The target is a putative restriction endonuclease domain-containing protein from Streptomyces.

Target sequence: MRGEGHTMTAQMEVPVMTEAMRHFEEIDAAFPDLRAEMIDGEIYISTVVTSAHGNMVLTIAAQLLSKWFVMTEVDTVYEGWHGETFLRPDISVADPSFRGTRLRQFPAEEIILAIEVVSESNPENDTRKKVRKYAQAGIPFYLVVDPITGTCLLYSLPEGEGYRATLETDFGKPVPIGEPIDTTLDTSALYTY

Starting binder sequence: MKSVKFEFPGGIHVIGPLRDAPDLKPEDFTLLDLMKLPDFELIFPLENADALLEEVEEERRRR

Structure prediction before any mutation:
């Protein structure tokens, strides 16, 4: 315990980490092998995924690896979420200049494309809630891959709490993603499950 | 739909695929039993975190 005449560092350590983040960290620690997210103060803890989910994530991510810094299951933060939202997209895509970095929490404003693969477990943790959060952070592209319905839904042109453009395609049809990604995803290997 | 929802005290609930849900009465499985199953999700408000942590700790003591 140091005195009341504390340094600038001591001031910066105290106010940010007190309530919501401390509770979230305790919850995450209670389920160490599981994935925890928070959206506007609601906590979502997802159990292990199936081989189909893992295969689908890799099938999509592999198409982006040659040009981009591609991450899976990396915590994403944004100051505009005010410590009440913490997301961990299935796939996050950023500029290749991030290669070699070791961030535990990736800044959302540096993500160019976020991708989520829908599961049967949580309609309430669905695209609508995450659409608002990714748009608030200015993420240029948000792609929802839904193996239950066999569809891809691409959001683009973020503005405020939403995206101005959407493109929905069935599995088997290409998903063109504009600049800077400038890649058409092949979905012929995706399947419903 | 193909999902099932289990309610627990303190605004805590678990959702997951009906096909993978325990074929048991609710009194015969716990929150932690559900969280071992694939594609399930535990949902609760942050303000109820203490209630969740108490439930988890008590369940672990019973084992």
């Amino acid at each position: 315990m140091r005195g009341e005449g504390h340094t600038m560092t001591a001031q910066m350590e105290v106010p940010v980490m007190t309530e919501a983040m401390r509770h979230f960290e305790e919850i995450d620690a209670a389920f160490p092998d599981l994935r925890a997210e928070m959206i506007d103060g609601e906590i979502y803890i997802s159990t292990v995924v199936t081989s189909a989910h893992g295969n689908m994530v890799l099938t999509i991510a592999a198409q982006l690896l040659s040009k981009w810094f591609v991450m899976t299951e990396v915590d994403t933060v944004y100051e505009g979420w005010h410590g009440e939202t913490f997301l961990r997209p299935d796939i996050s895509v950023a500029d290749p200049s991030f290669r070699g970095t070791r961030l535990r929490q990736f800044p959302a404003e540096e993500i160019i494309l976020a991708i989520e693969v829908v599961s049967e477990s949580n309609p309430e943790n669905d695209t609508r809630k995450k659409v608002r959060k990714y748009a608030q952070a200015g993420i240029p592209f948000y792609l929802v891959v839904d193996p239950i319905t066999g569809t891809c839904l691409l959001y683009s042109l973020p503005e405020g709490e939403g995206y101005r453009a959407t493109l929905e395609t069935d599995f088997g049809k290409p998903v063109p993603i504009g600049e800077p990604i400038d890649t058409t995803l092949d979905t012929s290997a995706l399947y419903t499950y | 739909m193909k999902s099932v929802k289990f309610e627990f005290p303190g605004g805590i609930h678990v959702i997951g695929p009906l096909r993978d849900a325990p074929d048991l009465k609710p009194e015969d499985f716990t929150l932690l039993d559900l969280m071992k199953l694939p594609d399930f999700e535990l949902i609760f408000p942050l303000e109820n975190a203490d209630a969740l942590l108490e439930e988890v700790e008590e369940e672990r003591r019973r084992r």

All structures and binding outcomes here are computed, and none is measured.

The first design changes binder isoleucine 15 to leucine and isoleucine 43 to methionine, and predicted affinity falls sharply. Leu15 reaches target Pro123 and Met43 still meets target Tyr44, but binder Met35 and Leu37 lose their contacts with target Thr47. The starting binder remains the reference, the best design so far, on which each new one is built.

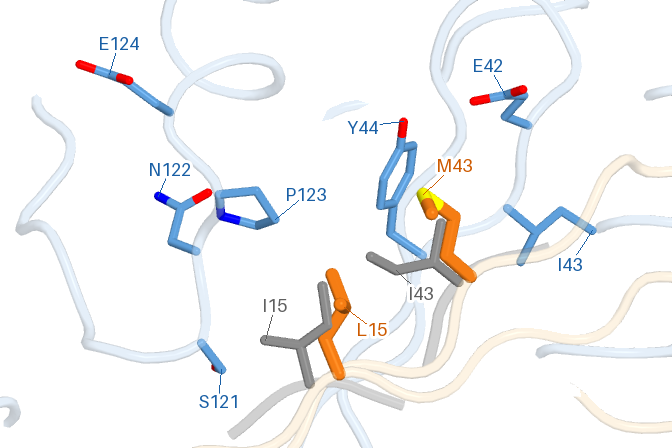
Isoleucine 43 to methionine and isoleucine 15 to leucine near target Tyr44 and Pro123, with old side chains gray, new ones orange and target residues blue. Here and below, any dashes link polar atoms that lie close in one sampled model; the discussion ignores those that don't recur across predictions.

Here glycine 16 to histidine and proline 45 to histidine lower predicted binding. His45 settles against target Gly41 and Glu42, whereas His16 finds no lasting partner. Binder Met35 leaves target Leu34, Ile45 and Thr47.

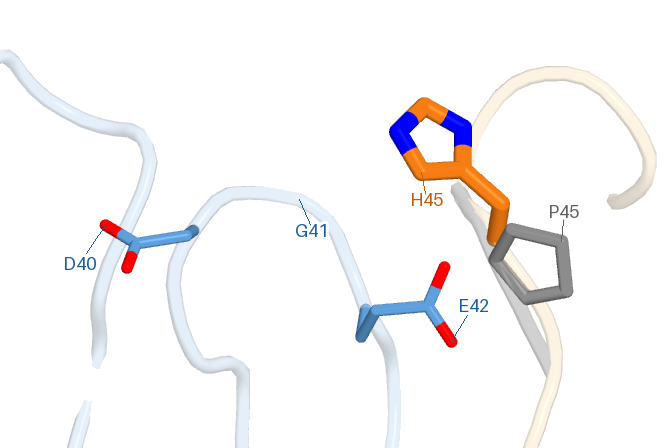
Proline 45 to histidine beside target Gly41 and Glu42.

After leucine 34 to tyrosine and leucine 52 to isoleucine, the binder is expected to bind more loosely. Ile52 gains hydrophobic contact with target Ile27 and Phe31, but Tyr34 does not steadily engage the target, and neighboring Met35 again loses its contacts.

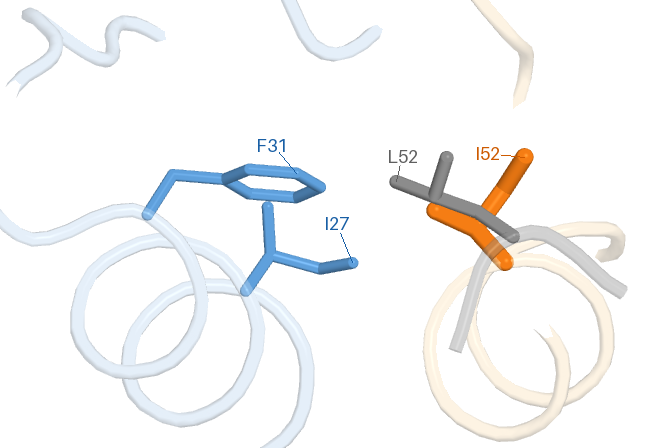
Leucine 52 to isoleucine beside target Ile27 and Phe31.

The complex with a binder bearing glutamate 41 to aspartate and phenylalanine 44 to glutamate is predicted to be far looser than with the reference. The binder cannot be placed reliably. Its Phe44 lies against target Ile27, Ile43 and Ile45 in the reference, and burying a carboxylate there is probably costly.

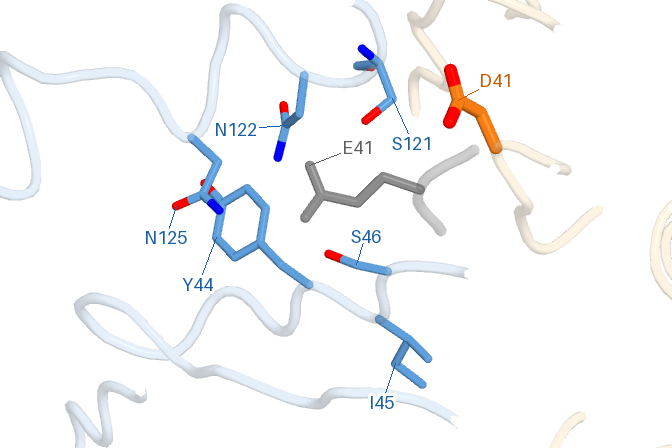
Glutamate 41 to aspartate, overlaid on the reference pose near target Tyr44 and Ser46.

The design with aspartate 39 to glutamate and leucine 42 to isoleucine is predicted to be an improvement. The longer Glu39 keeps the backbone hydrogen bonds to target Thr47, Val48 and Ser121, while adding hydrogen bonds to Thr50 and contact with Ser119. Ile42 stays paired with target Ile45 but leaves Phe31. The Thr50 bonds may explain the gain, although neither change is isolated. Binder Met35 loses its contacts here too, so that loss alone hardly explains the earlier declines. This design becomes the reference.

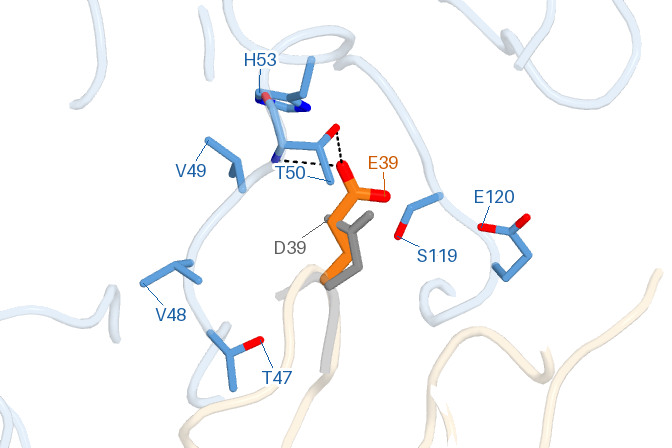
Aspartate 39 to glutamate near target Val48, Thr50 and Ser119.

The binder is modified through isoleucine 43 to valine and leucine 53 to arginine, and its predicted affinity falls. Val43 retains contact with target Glu42 and Tyr44. Arg53 forms a salt bridge with target Glu26 in place of leucine's packing against Glu26 and Ile27, suggesting that the charge pair does not repay the lost nonpolar contact.

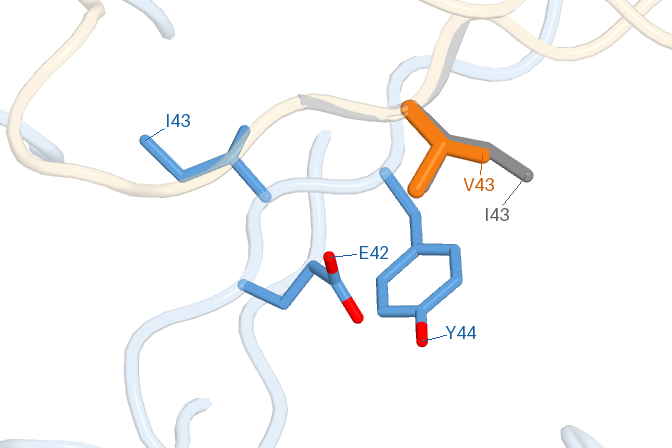
Isoleucine 43 to valine beside target Glu42 and Tyr44.

Here arginine 19 to lysine and glutamate 39 to methionine weaken modelled binding. Lys19 keeps the positive charge but loses the salt bridge to target Glu120 and the hydrogen bond to the Tyr193 backbone. Met39 touches target Val49, Thr50 and His53 without glutamate's hydrogen bonds to Thr50. Either polar loss could contribute.

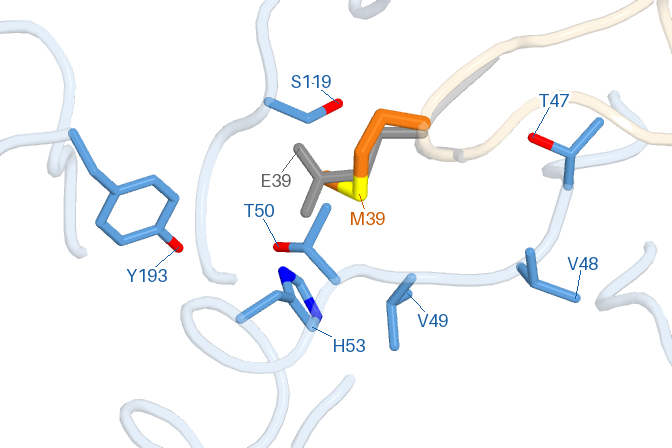
Glutamate 39 to methionine near target Val49, Thr50 and His53.

After leucine 37 to alanine and proline 38 to alanine, looser binding is expected. Ala37 preserves the backbone bond to target Thr47, while position 38 moves from target Thr50 to Val48. Binder Arg19 loses its bond to target Tyr193. Removing proline may leave this loop less rigid.

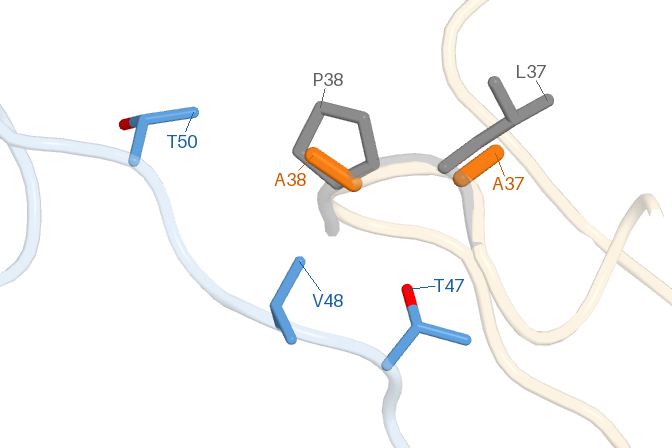
Proline 38 to alanine and leucine 37 to alanine near target Thr47, Val48 and Thr50.

With leucine 34 to glutamate and phenylalanine 40 to alanine in the binder, the predicted complex is much looser than with the reference. No dependable binding geometry emerges. In the reference, Phe40 rests on target Thr47 while binder Leu34 only grazes it, so losing the ring is a plausible cause, though the new charge may also matter.

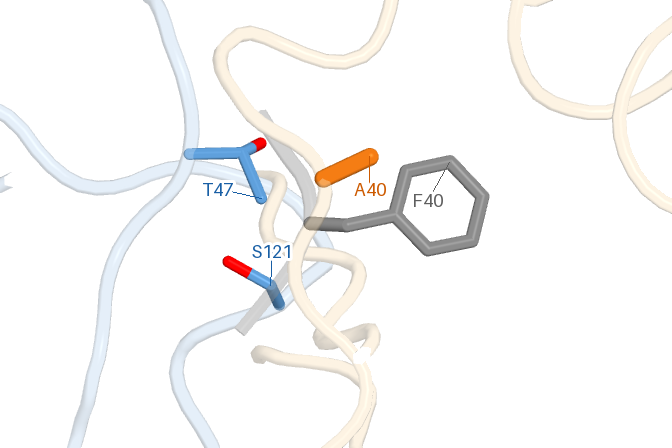
Phenylalanine 40 to alanine, overlaid on the reference pose near target Thr47 and Ser121.

Glutamate 41 to glutamine with isoleucine 42 to valine is computed to be inconsequential. Gln41 keeps the contact with target Tyr44 and the hydrogen bond to Ser46, and removes a negative charge near target Glu37 and Asp126. The shorter Val42 keeps its backbone pairing with target Ile45 but loses the packing. These effects may cancel, and neither change is kept.

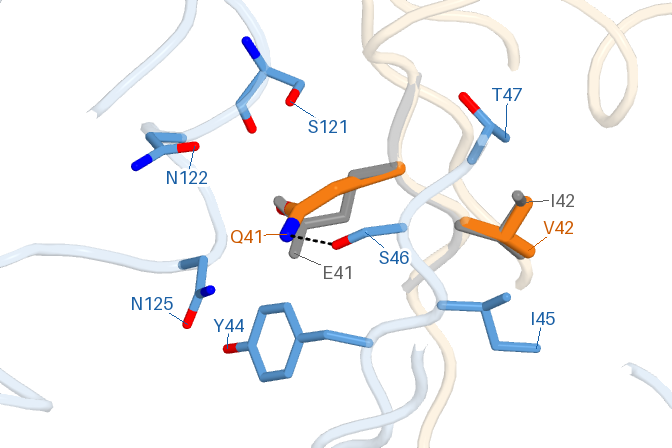
Glutamate 41 to glutamine and isoleucine 42 to valine along target Tyr44, Ile45 and Ser46.

The binder is altered through glutamate 41 to leucine and phenylalanine 44 to leucine, and its computed affinity drops steeply. Leu41 lies against target Tyr44, Ser46 and Asn122, but its side chain cannot hydrogen-bond to Ser46. Leu44 still meets target Ile43 but no longer reaches Ile27 or Ile45, apparently leaving that hydrophobic patch underfilled.

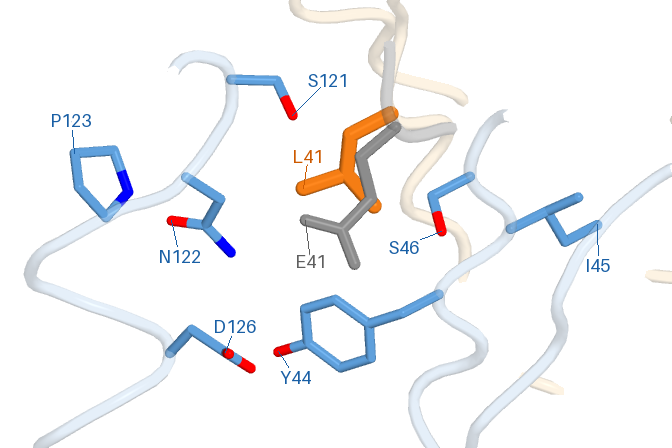
Glutamate 41 to leucine near target Tyr44, Ser46 and Asn122.

Here lysine 36 to asparagine and glutamate 41 to aspartate keep predicted binding steady. Position 36 has little contact in either form, and Asp41 hydrogen-bonds to target Ser46 and Ser121. This tolerance points to glutamate at binder position 44 as the likelier cause of the earlier large loss involving Asp41. The reference is unchanged.

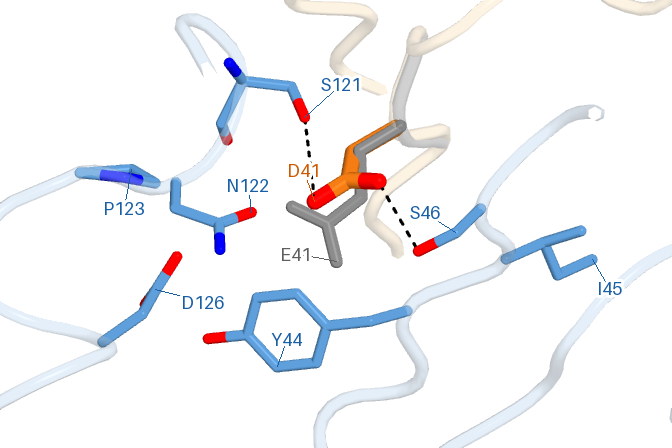
Glutamate 41 to aspartate near target Ser46 and Ser121.

After isoleucine 42 to methionine and phenylalanine 44 to isoleucine, the binder is predicted to bind far more loosely. Met42 preserves the contacts with target Ile45. Ile44 touches target Ile43 and Ile45 but, like leucine, misses Ile27, which suggests that the ring's reach matters. Binder Ser3, Ile15 and Arg19 also lose contacts.

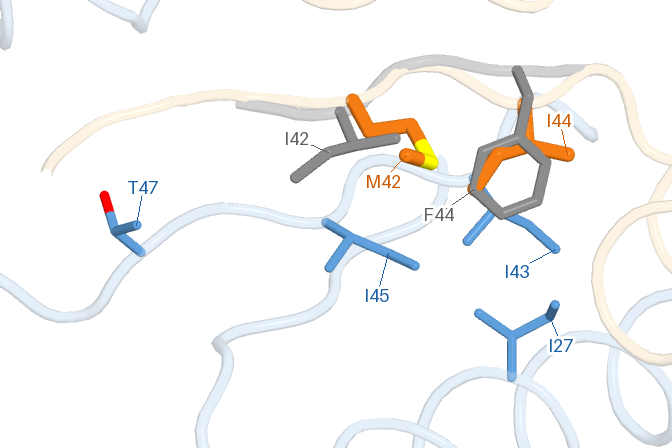
Phenylalanine 44 to isoleucine and isoleucine 42 to methionine near target Ile27, Ile43 and Ile45.

The complex with a binder bearing isoleucine 42 to threonine and leucine 52 to alanine is expected to be far weaker than with the reference. Its arrangement is too uncertain to assign contacts. Both changes remove nonpolar surface facing target Ile45, a possible cause, although Leu52 only skims that region in the reference.

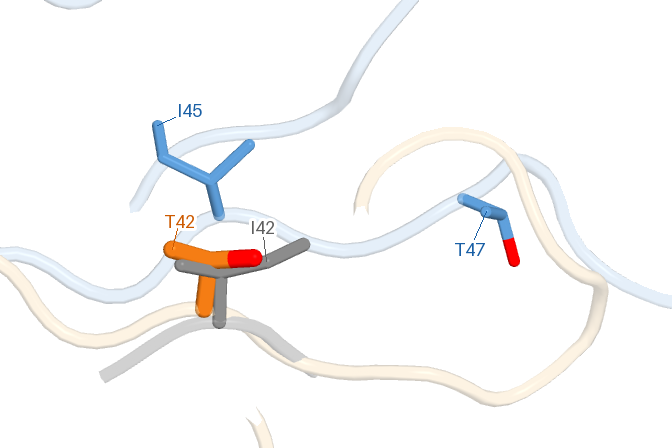
Isoleucine 42 to threonine near target Ile45 and Thr47.

Glutamate 41 to glutamine with leucine 46 to alanine is predicted to be beneficial. Gln41 keeps the hydrogen bond to target Ser46, trades packing against Tyr44 for Ser46 and Ser121, and carries no charge near target Glu37 and Asp126. Ala46 gives up target His23 but retains Ala20, Ile43 and the backbone bond to Gly41. Binder Met35 and Leu53 gain contact with target Ile45 and Phe31, respectively. Since Gln41 brings no net gain alongside Val42, charge relief alone is an uncertain explanation. Both changes enter the new reference.

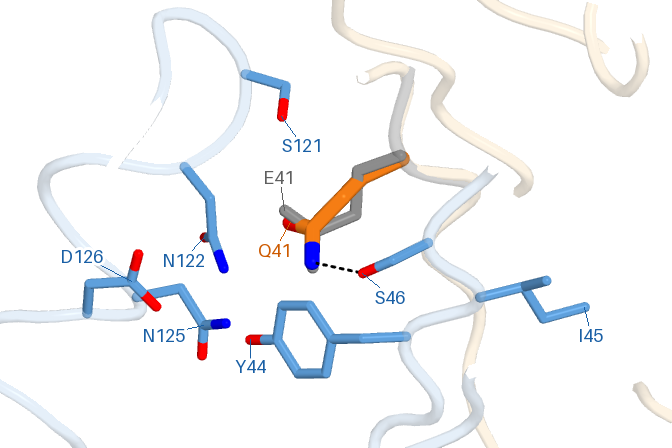
Glutamate 41 to glutamine near target Ser46, Ser121 and Asp126.

The binder is modified through leucine 37 to aspartate and glutamate 39 to leucine, and its predicted affinity falls greatly. The binder shifts on the target, and neither new residue holds a stable contact. Their hydrogen bonds to target Thr47, Val48, Thr50 and Ser121 disappear, consistent with this loop acting as an anchor.

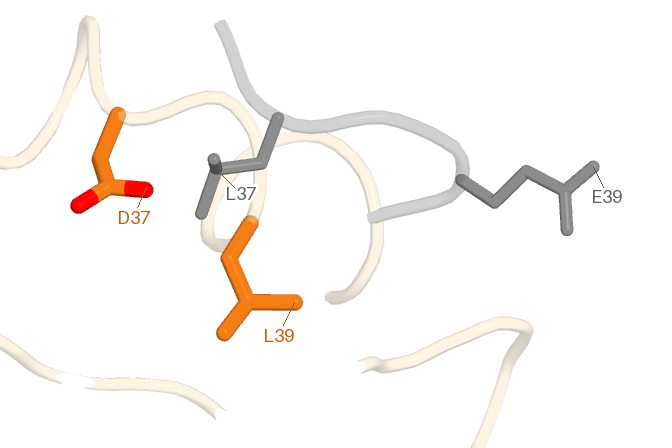
Glutamate 39 to leucine and leucine 37 to aspartate, with the reference binder overlaid on the new pose and no target residue near enough to draw.

Here glutamate 39 to alanine and phenylalanine 40 to methionine reduce predicted binding. Met40 reproduces phenylalanine's contacts with target Thr47. Ala39 keeps backbone bonds to target Thr47 and Val48 but loses Thr50, Ser119 and Ser121, making it the more plausible cause. Neither change is kept.

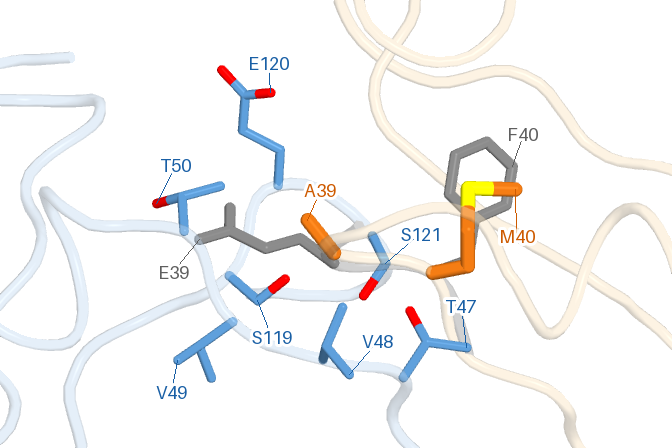
Glutamate 39 to alanine and phenylalanine 40 to methionine near target Thr47, Thr50 and Ser119.

The best design overall carries aspartate 39 to glutamate, glutamate 41 to glutamine, leucine 42 to isoleucine and leucine 46 to alanine, and is predicted to bind far better than the starting binder.

Final binder sequence: MKSVKFEFPGGIHVIGPLRDAPDLKPEDFTLLDLMKLPEFQIIFPAENADALLEEVEEERRRR

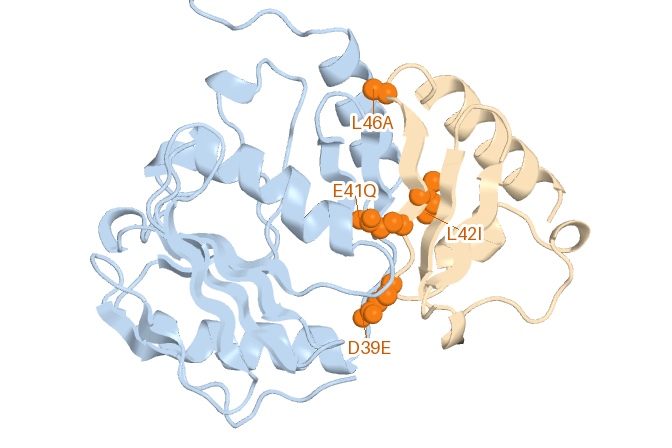
The whole final complex, with the target pale blue, the binder pale orange and side chains that differ from the start as orange spheres.

The predictions favor a binder whose residues 39 to 46 pair, backbone to backbone, with the target from Gly41 to Val48. Because changes come in pairs, individual preferences are inferences. At the polar end, the favored binder has glutamate at 39 to reach target Thr50, a hydrogen-bonding side chain such as glutamine at 41 for target Ser46, and arginine at 19 for target Glu120 and Tyr193. On the hydrophobic side, it has phenylalanine at 44 spanning target Ile27, Ile43 and Ile45, an aliphatic residue such as isoleucine at 42, and leucine at 53 against the target helix, while alanine suffices at 46. The predictions disfavor designs that replace binder Phe44 or Phe40, put nonpolar side chains at 39 or 41, put polar ones at 42 or 53, or disturb the loop at Leu37 and Pro38.